Shaping a minibinder against a Bacillales ankyrin repeat protein

A tryptophan, with a phenylalanine one helical turn away, was the most distinctive residue of this site on an ankyrin repeat domain-containing protein from Bacillales. Elsewhere the surface mixed further aromatic rings with asparagines and charged side chains. The binder was a 65-residue miniprotein. Every structure and binding effect described here came from computation, and none was measured.

Target sequence: MAAEKADVFTLARFGDYESFKKRFVLEEINNKDEFGGGLLHDAIAGENFDIALFLIESGFNVNMTDEDGNTALHLIGEHPNLEVARLILNRGGDLNIKDKYGNNALWVAVFNCKSRYYDLVELFMQYNPDTTSKNKAGRSPIDFAKQVGDDKLVEMLEK

Starting binder sequence: PETLAELARRFQEEDLEDVIEEQDLDEETVDAVVKVAGEIFGPLVDPDLLKMQAKRALRYVRQRR

In silico complex, binder last:
Amino acid sequence: MAAEKADVFTLARFGDYESFKKRFVLEEINNKDEFGGGLLHDAIAGENFDIALFLIESGFNVNMTDEDGNTALHLIGEHPNLEVARLILNRGGDLNIKDKYGNNALWVAVFNCKSRYYDLVELFMQYNPDTTSKNKAGRSPIDFAKQVGDDKLVEMLEK
Amino acid sequence: PETLAELARRFQEEDLEDVIEEQDLDEETVDAVVKVAGEIFGPLVDPDLLKMQAKRALRYVRQRR
């Protein structure tokens, strides 16, 4: 009897690339985990960016939303990686999809920037995202940048 | 042991998974820290986003064990 195989979503989040590839089946690429998210969501959340790149190149639905309405681009805002972000965007990733709280991916990137991840925000800006859309709390990415006093970020968001 | 206020400040400045794991925080404490962060930092915090992120971070720390 073969040993029990780890769940493919567990491998995307916590495993290594070779273990993931052994379990991965292309027909399952767009299946959702118990949280409504896909393999790409789990790979980004686990910072398994080799797996993330593989999934995107294999045809993952880059605009898939989890149960909170988050896309892979929202999760990149929490777990920045320029190579993955660029590939998602080049494959038609939509920065303007809002999660259940009205936050788009740019909001998450701006919130998580903390004077450190300006290059991710700059990359997102190249794809003409909505910088002024207010979330359910009434705040836009520009509003937040002003509130935290990050003048560099405000300037970037004003183009 | 750090206070809730100190942990709330760390949630703003550090990786959530790292803080949760380092301090061995349980769910009740994480919920309390998120609440205190909203109270202390007001407009500097998106409380819905922080709650979502903290819930996800706690789940991942537990799954690594």

In the starting model, the binder's loop from Pro43 to Asp46 lay against target Trp107, Phe111, Arg139 and Val148. Its fourth helix then ran past target Tyr101 and Glu78 toward target Arg13 and Phe14. A script chose the mutations, all in the binder, and each design was built on and compared with the best one so far, called the reference.

The p.Arg56Lys variant was predicted to leave the binder less able to bind the target. Arg56, in the middle of helix 4, had formed a salt bridge with target Glu78, and the lysine version could not be placed reliably. Since lysine keeps the charge, the reach or hydrogen-bonding geometry of arginine may have mattered. The starting design remained the reference.

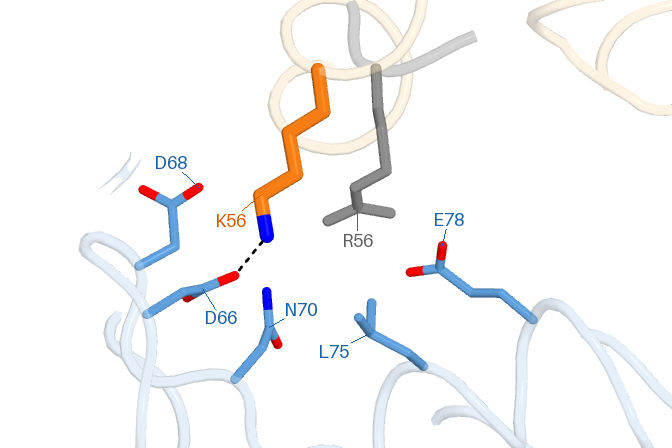
The p.Arg56Lys mutation near target Asn70, Leu75 and Glu78, with the old side chain gray, the new one orange and target residues blue. These views use one predicted model apiece and draw its polar contacts as dashes; some don't hold up in repeat predictions, and the text doesn't count them.

The pair p.Pro43Gln + p.Leu49Met was computed to be unfavorable for binding and was dropped. The backbone of loop residue Pro43 had hydrogen-bonded to target Arg139, while Leu49 in helix 4 rested on target Phe111. No dependable complex emerged. Flexible methionine might fit that ring less snugly than leucine, but neither mutation was tested alone.

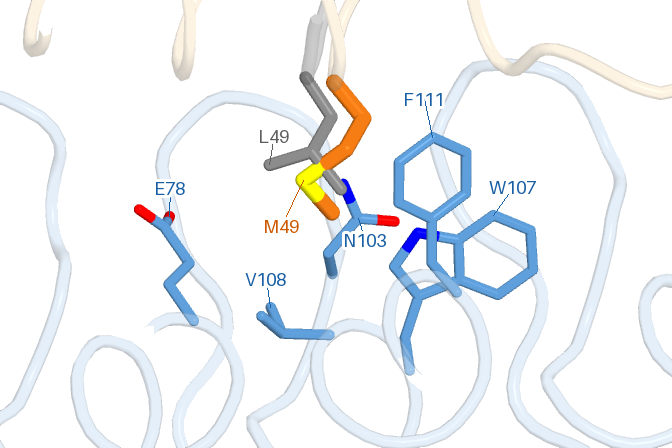
The p.Leu49Met mutation beside target Asn103, Trp107, Val108 and Phe111.

The p.Arg56Tyr + p.Gln63Leu variant was modelled as a weaker binder than the reference and was not kept. It removed both the salt bridge to target Glu78 and the amide of Gln63, a residue late in helix 4 that had hydrogen-bonded to target Arg13 and touched target Phe14. Its placement was uncertain, so the cost could not be divided between the mutations.

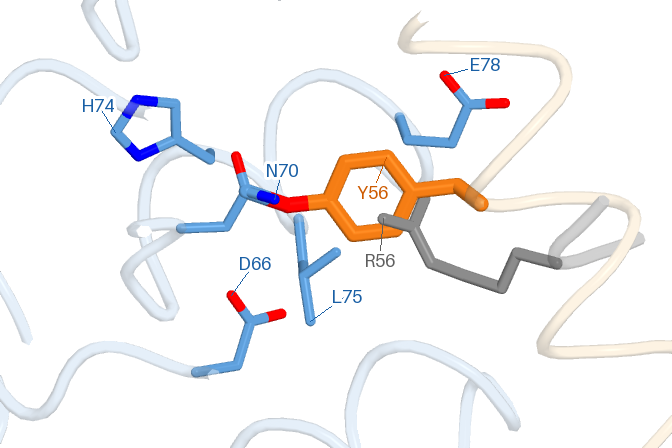
The p.Arg56Tyr mutation with target Asn70, His74, Leu75 and Glu78.

For p.Val45Ala + p.Gln53Arg, the model expected binding to fall, and the reference stood. Val45 in the loop had made a backbone hydrogen bond to target Arg139, and Gln53 in helix 4 had leaned on target Glu78. In principle alanine could keep that bond and arginine could pair with the glutamate, so the old contacts offered no clear explanation. The new ones were unresolved.

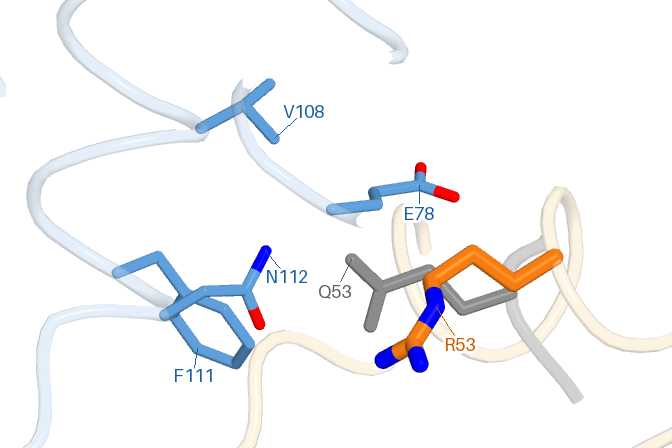
The p.Gln53Arg mutation near target Glu78, Phe111 and Asn112.

The p.Asp48Trp + p.Arg56His variant was predicted to leave the binder about as able to bind as before. Trp48, early in helix 4, lay against target Tyr101 as the aspartate had, and also reached target Lys136 and Ala137. His56 replaced the salt bridge with hydrogen bonds to target Asn70 and Glu78.

Elsewhere, binder Asp46 traded its hydrogen bond to target Trp107 for a salt bridge with target Arg139, and Leu49 gained contact with target Asn103 and Trp107. Binder Met52 lost touch with target Asp68, as did binder Tyr60 with target Ala45. Gains and losses may have cancelled, though histidine alone need not have been harmless. Neither mutation was carried forward.

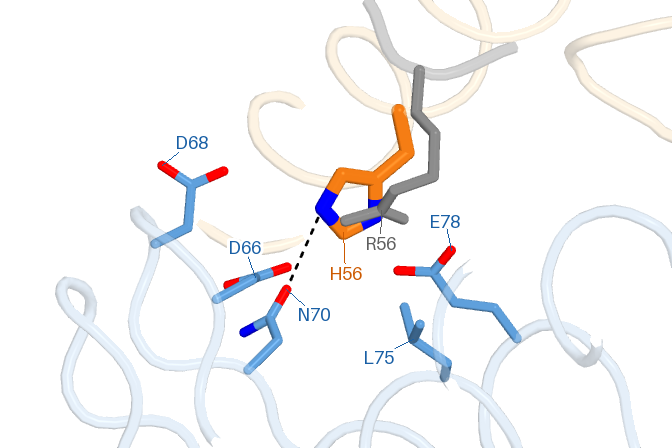
The p.Arg56His mutation among target Asp68, Asn70, Leu75 and Glu78.

The combination p.Leu44Phe + p.Arg59Ile was unfavorable for predicted binding and was discarded. Leu44 in the loop had touched target Val148. Arg59 in helix 4 had rested on target Phe35, close to the like charge of target Arg13. Removing that repulsion might have helped, yet no trustworthy arrangement was found. Either a bulkier ring in the loop or a beta-branched residue in the helix could have been responsible.

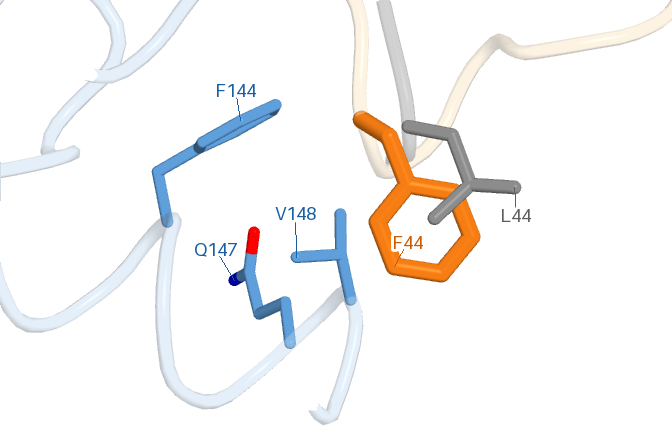
The p.Leu44Phe mutation beside target Phe144, Gln147 and Val148.

The p.Asp48Asn + p.Arg56Tyr variant came out of the calculation as a weaker binder than the reference, which stayed in place. Asp48 had contacted target Tyr101, and Arg56 had paired with target Glu78. Asparagine preserves the size of aspartate, making tyrosine the more drastic change, but without a settled structure its role was only a suspicion.

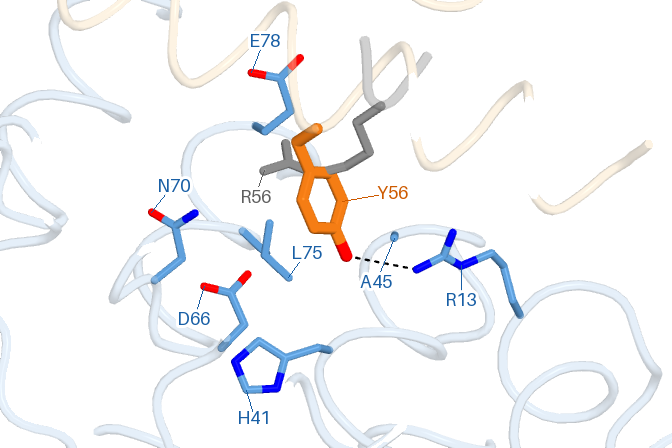
The p.Arg56Tyr mutation with target Arg13, His41, Leu75 and Glu78.

With p.Met52Gln + p.Arg56Tyr, binding was expected to drop, and the pair was left behind. Met52 in helix 4 had lain across target Asp68 and Tyr101. Glutamine is similar in length but more polar, so it may have suited the aromatic face less well, while the salt bridge from position 56 was also gone. The variant's own contacts could not be established.

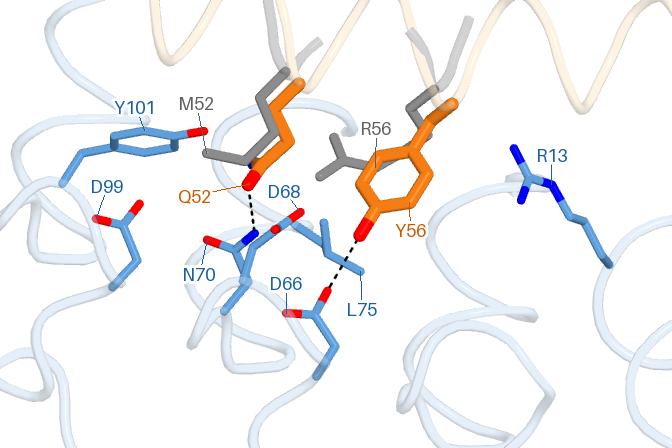
The p.Met52Gln + p.Arg56Tyr mutations near target Asp68, Asn70, Leu75 and Tyr101.

The p.Gln12Asp + p.Met52His variant was predicted to make the binder less capable of binding and was set aside. Gln12 in helix 1 had made a backbone hydrogen bond to target Lys114, which aspartate could in principle retain. Histidine might have adapted less readily than methionine to target Asp68 and Tyr101, though the complex was too uncertain to confirm this.

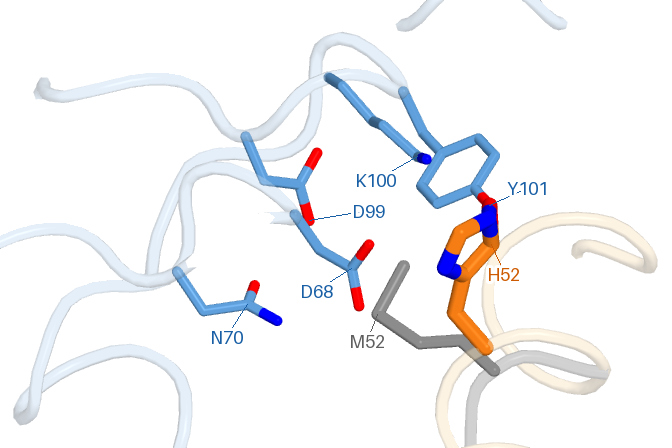
The p.Met52His mutation beside target Asp68, Asp99 and Tyr101.

Together, p.Leu44Phe + p.Asp46Phe were computed to work against binding, so the reference did not change. Leu44 had met target Val148, while Asp46 had sat against target Trp107 and Phe111 and hydrogen-bonded to target Trp107 and Asn135. The variant found no convincing position. A phenyl ring cannot supply those hydrogen bonds, and the added bulk may have crowded the loop.

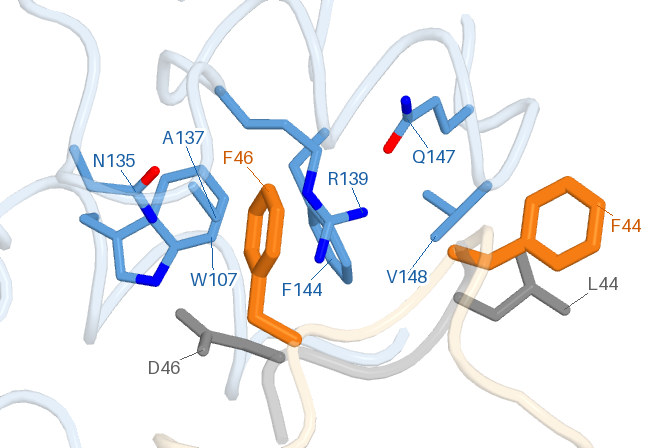
The p.Leu44Phe + p.Asp46Phe variant laid onto the earlier design's pose, with target Trp107, Asn135, Arg139 and Val148.

The p.Gln53His + p.Arg56Tyr variant was a weaker predicted binder than the reference and went no further. Both original side chains had contacted target Glu78, and neither replacement could be located with confidence. Tyr56 had now fared poorly alongside several different mutations, suggesting that its large, uncharged ring did not suit this acidic patch, although it was never isolated.

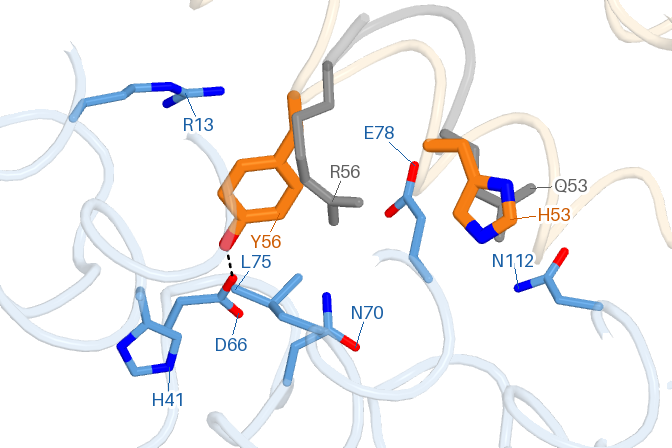
The p.Gln53His + p.Arg56Tyr mutations near target Leu75, Glu78 and Asn112.

For p.Arg59Phe, the model expected binding to decline, and arginine was retained. The mutation removed the positive charge near target Arg13 and offered target Phe35 an aromatic partner, yet gave no reliable binding geometry. Perhaps the long, flexible arginine covered that ring in a way a rigid side chain could not, at little electrostatic cost.

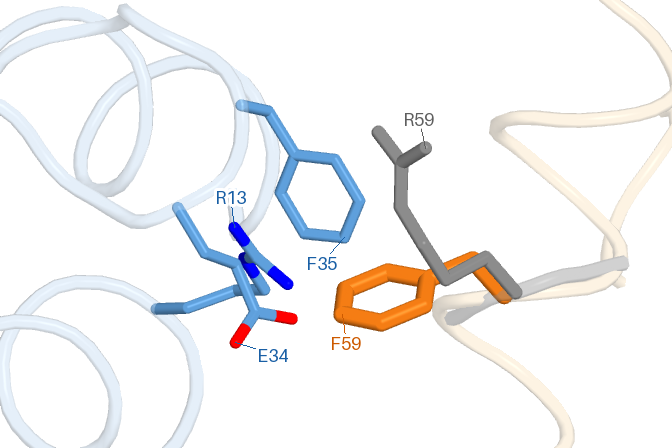
The p.Arg59Phe variant laid onto the earlier design's pose, with target Arg13, Glu34 and Phe35.

The p.Arg56Gln + p.Arg59Leu variant was predicted to reduce the binder's ability to bind and was rejected. It replaced the arginines that had met target Glu78 and Phe35, and its position on the target was left in doubt. Losing positive charge opposite a partly acidic surface was one plausible cause, and the shorter reach of the new side chains was another.

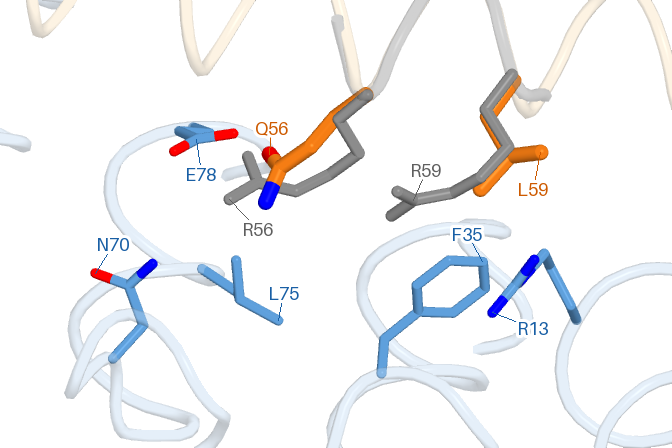
The p.Arg56Gln + p.Arg59Leu variant laid onto the earlier design's pose, with target Arg13, Phe35 and Glu78.

The pair p.Asp46Asn + p.Arg65Gln was computed to be strongly favorable for binding and became the new reference. Asn46 stayed against target Trp107 and Phe111 but hydrogen-bonded to target Asn103 in place of Trp107 and Asn135. Its neighbors gained packing too: Pro43 on target Gln147, Val45 on target Phe111 and Leu49 on target Asn103.

A neutral amide is easier to withdraw from water than a carboxylate, which may have let the loop settle against the aromatic patch. Position 65, at the binder's C-terminus, made no lasting target contact before or after. The contacts therefore pointed toward position 46, but the effects of the mutations were not separated.

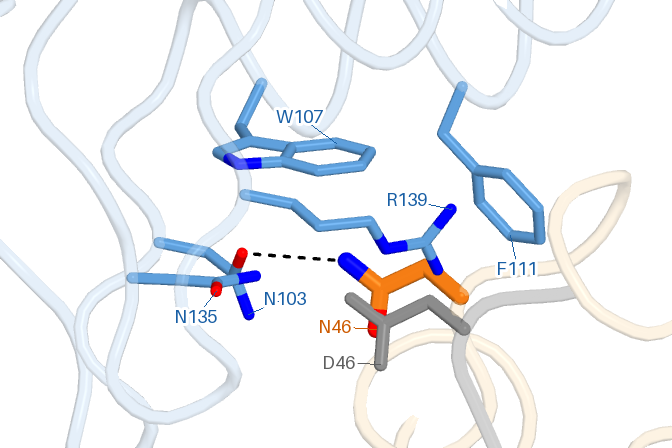
The p.Asp46Asn mutation among target Asn103, Trp107, Phe111 and Asn135.

The p.Leu44Tyr + p.Gln63Leu variant was modelled as a far weaker binder than the new reference and was dropped. Leu44 had rested on target Val148 and Gln63 on target Phe14, but the variant had no well-defined placement. Every design with an aromatic residue at position 44 had lost ground, hinting at limited room there, though each carried a second mutation.

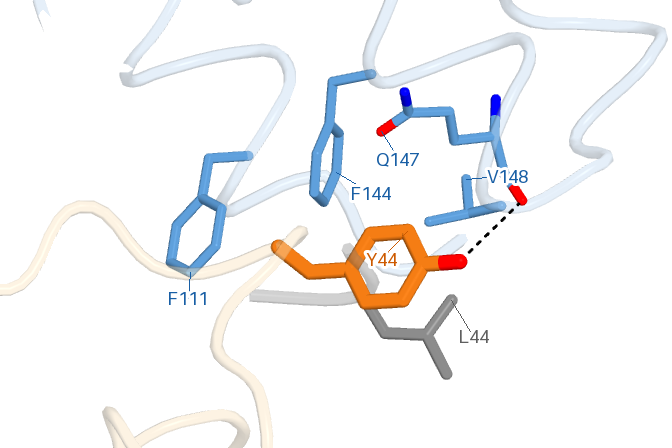
The p.Leu44Tyr mutation beside target Phe111, Phe144, Gln147 and Val148.

For p.Pro43Gln + p.Gln63Leu, the model expected binding to rise, and both mutations joined the reference. Gln43 kept the backbone hydrogen bond to target Arg139 and the packing on target Gln147, and added a hydrogen bond to the latter. Leu63 lay against target Arg13 as well as Phe14, plausibly a good nonpolar match for the arginine's stem and the ring.

Each mutation had appeared earlier in losing designs. Those losses may have come from the accompanying mutations or, in the earliest cases, from the different starting sequence. Which of the pair contributed more here remained unknown.

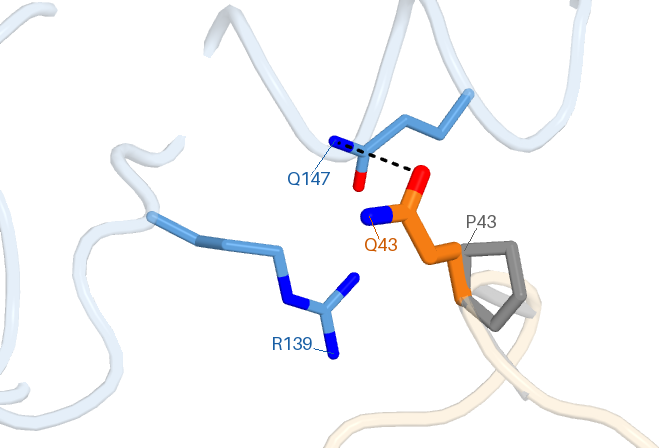
The p.Pro43Gln mutation with target Arg139 and Gln147.

The p.Asn46Asp + p.Leu49Ile variant was predicted to leave the binder much less able to bind and was not adopted. Asn46 had hydrogen-bonded to target Asn103, and Leu49 had by now nestled among target Asn103, Trp107, Val108 and Phe111. No credible complex was obtained. The result fitted a preference for a neutral residue at 46, but beta-branched isoleucine could also have spoiled the neighboring fit.

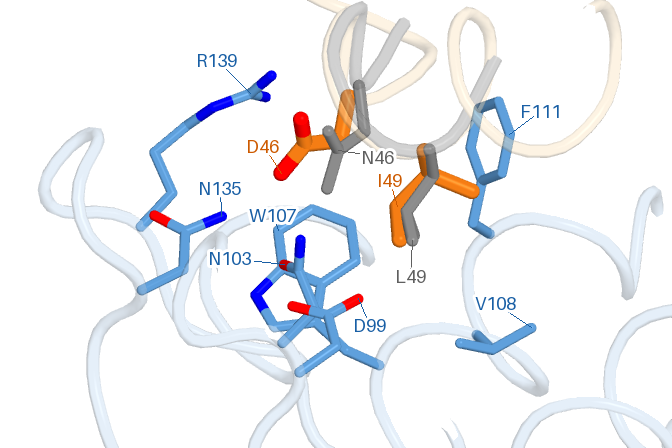
The p.Asn46Asp + p.Leu49Ile variant laid onto the earlier design's pose, with target Asn103, Trp107, Val108 and Phe111.

The combination p.Val45Met + p.Asp48Val was highly unfavorable for modelled binding, and the reference held. Val45 had touched target Phe111 while its backbone bonded to target Arg139, and Asp48 had lain on target Tyr101. With the new contacts undetermined, explanations were speculative. Methionine may have been too long for the loop, or valine a poor substitute for aspartate near the start of a helix.

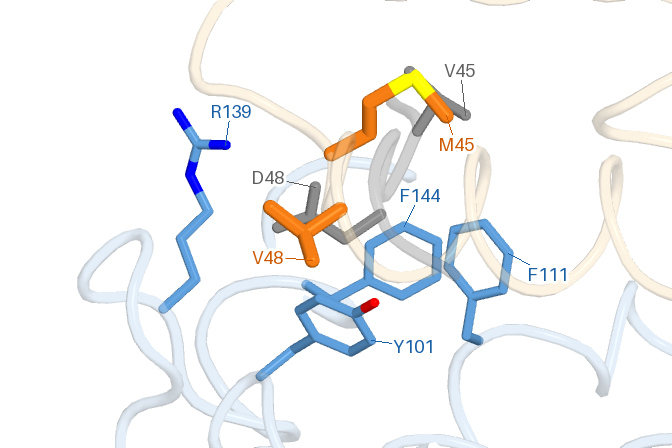
The p.Val45Met + p.Asp48Val mutations near target Tyr101, Phe111, Arg139 and Phe144.

The p.Tyr60Met variant was a stronger predicted binder than the reference and replaced it. Tyr60 in helix 4 had packed against target Arg13, Phe14 and Ala45 and hydrogen-bonded to target Asp42. Met60 kept the same packing partners without the hydrogen bond. The gain belonged to this mutation alone, although the contacts did not fully explain it. A flexible nonpolar chain may simply have fitted the patch better than a rigid phenol.

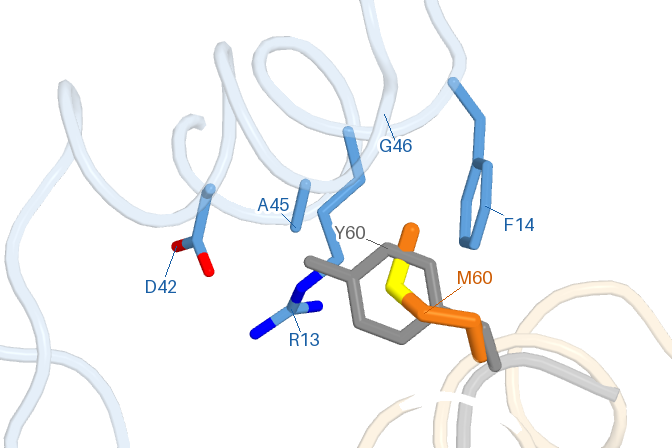
The p.Tyr60Met mutation beside target Arg13, Phe14, Asp42 and Ala45.

The best design overall carried p.Pro43Gln + p.Asp46Asn + p.Tyr60Met + p.Gln63Leu + p.Arg65Gln. It was predicted to bind far better than the starting design, and its interface was modelled with confidence.

Final binder sequence: PETLAELARRFQEEDLEDVIEEQDLDEETVDAVVKVAGEIFGQLVNPDLLKMQAKRALRMVRLRQ

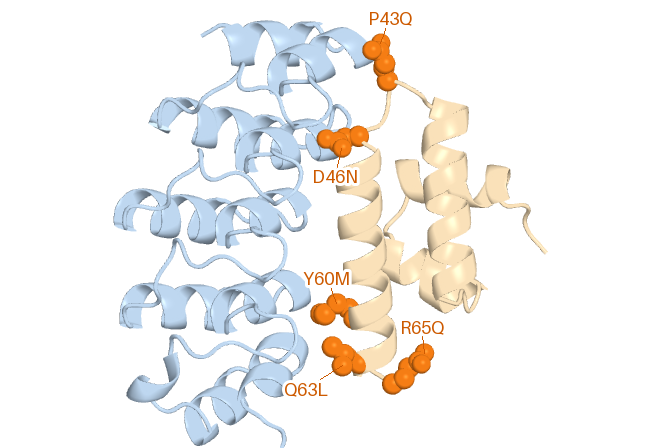
The whole final complex, with the target pale blue, the binder pale orange and side chains that differ from the start as orange spheres.

Around target Trp107 and Phe111, the predictions favored compact, uncharged binder side chains: valine at 45, leucine at 49, and at 46 an asparagine able to hydrogen-bond to target Asn103. The best loop also had glutamine at 43 beside target Gln147, leucine at 44 on target Val148, and backbone hydrogen bonds to target Arg139. Along helix 4, the predictions favored keeping Met52 on target Tyr101, Gln53 and Arg56 at target Glu78, and Arg59 on target Phe35. Against target Arg13 and Phe14, they preferred nonpolar side chains without rings, with methionine at 60 and leucine at 63.

The predictions went against lysine at 56 and phenylalanine at 59, each tested alone. On the less direct evidence of paired mutations, they also disfavored tyrosine at 56, aromatic residues at 44, and either a ring or a negative charge at 46.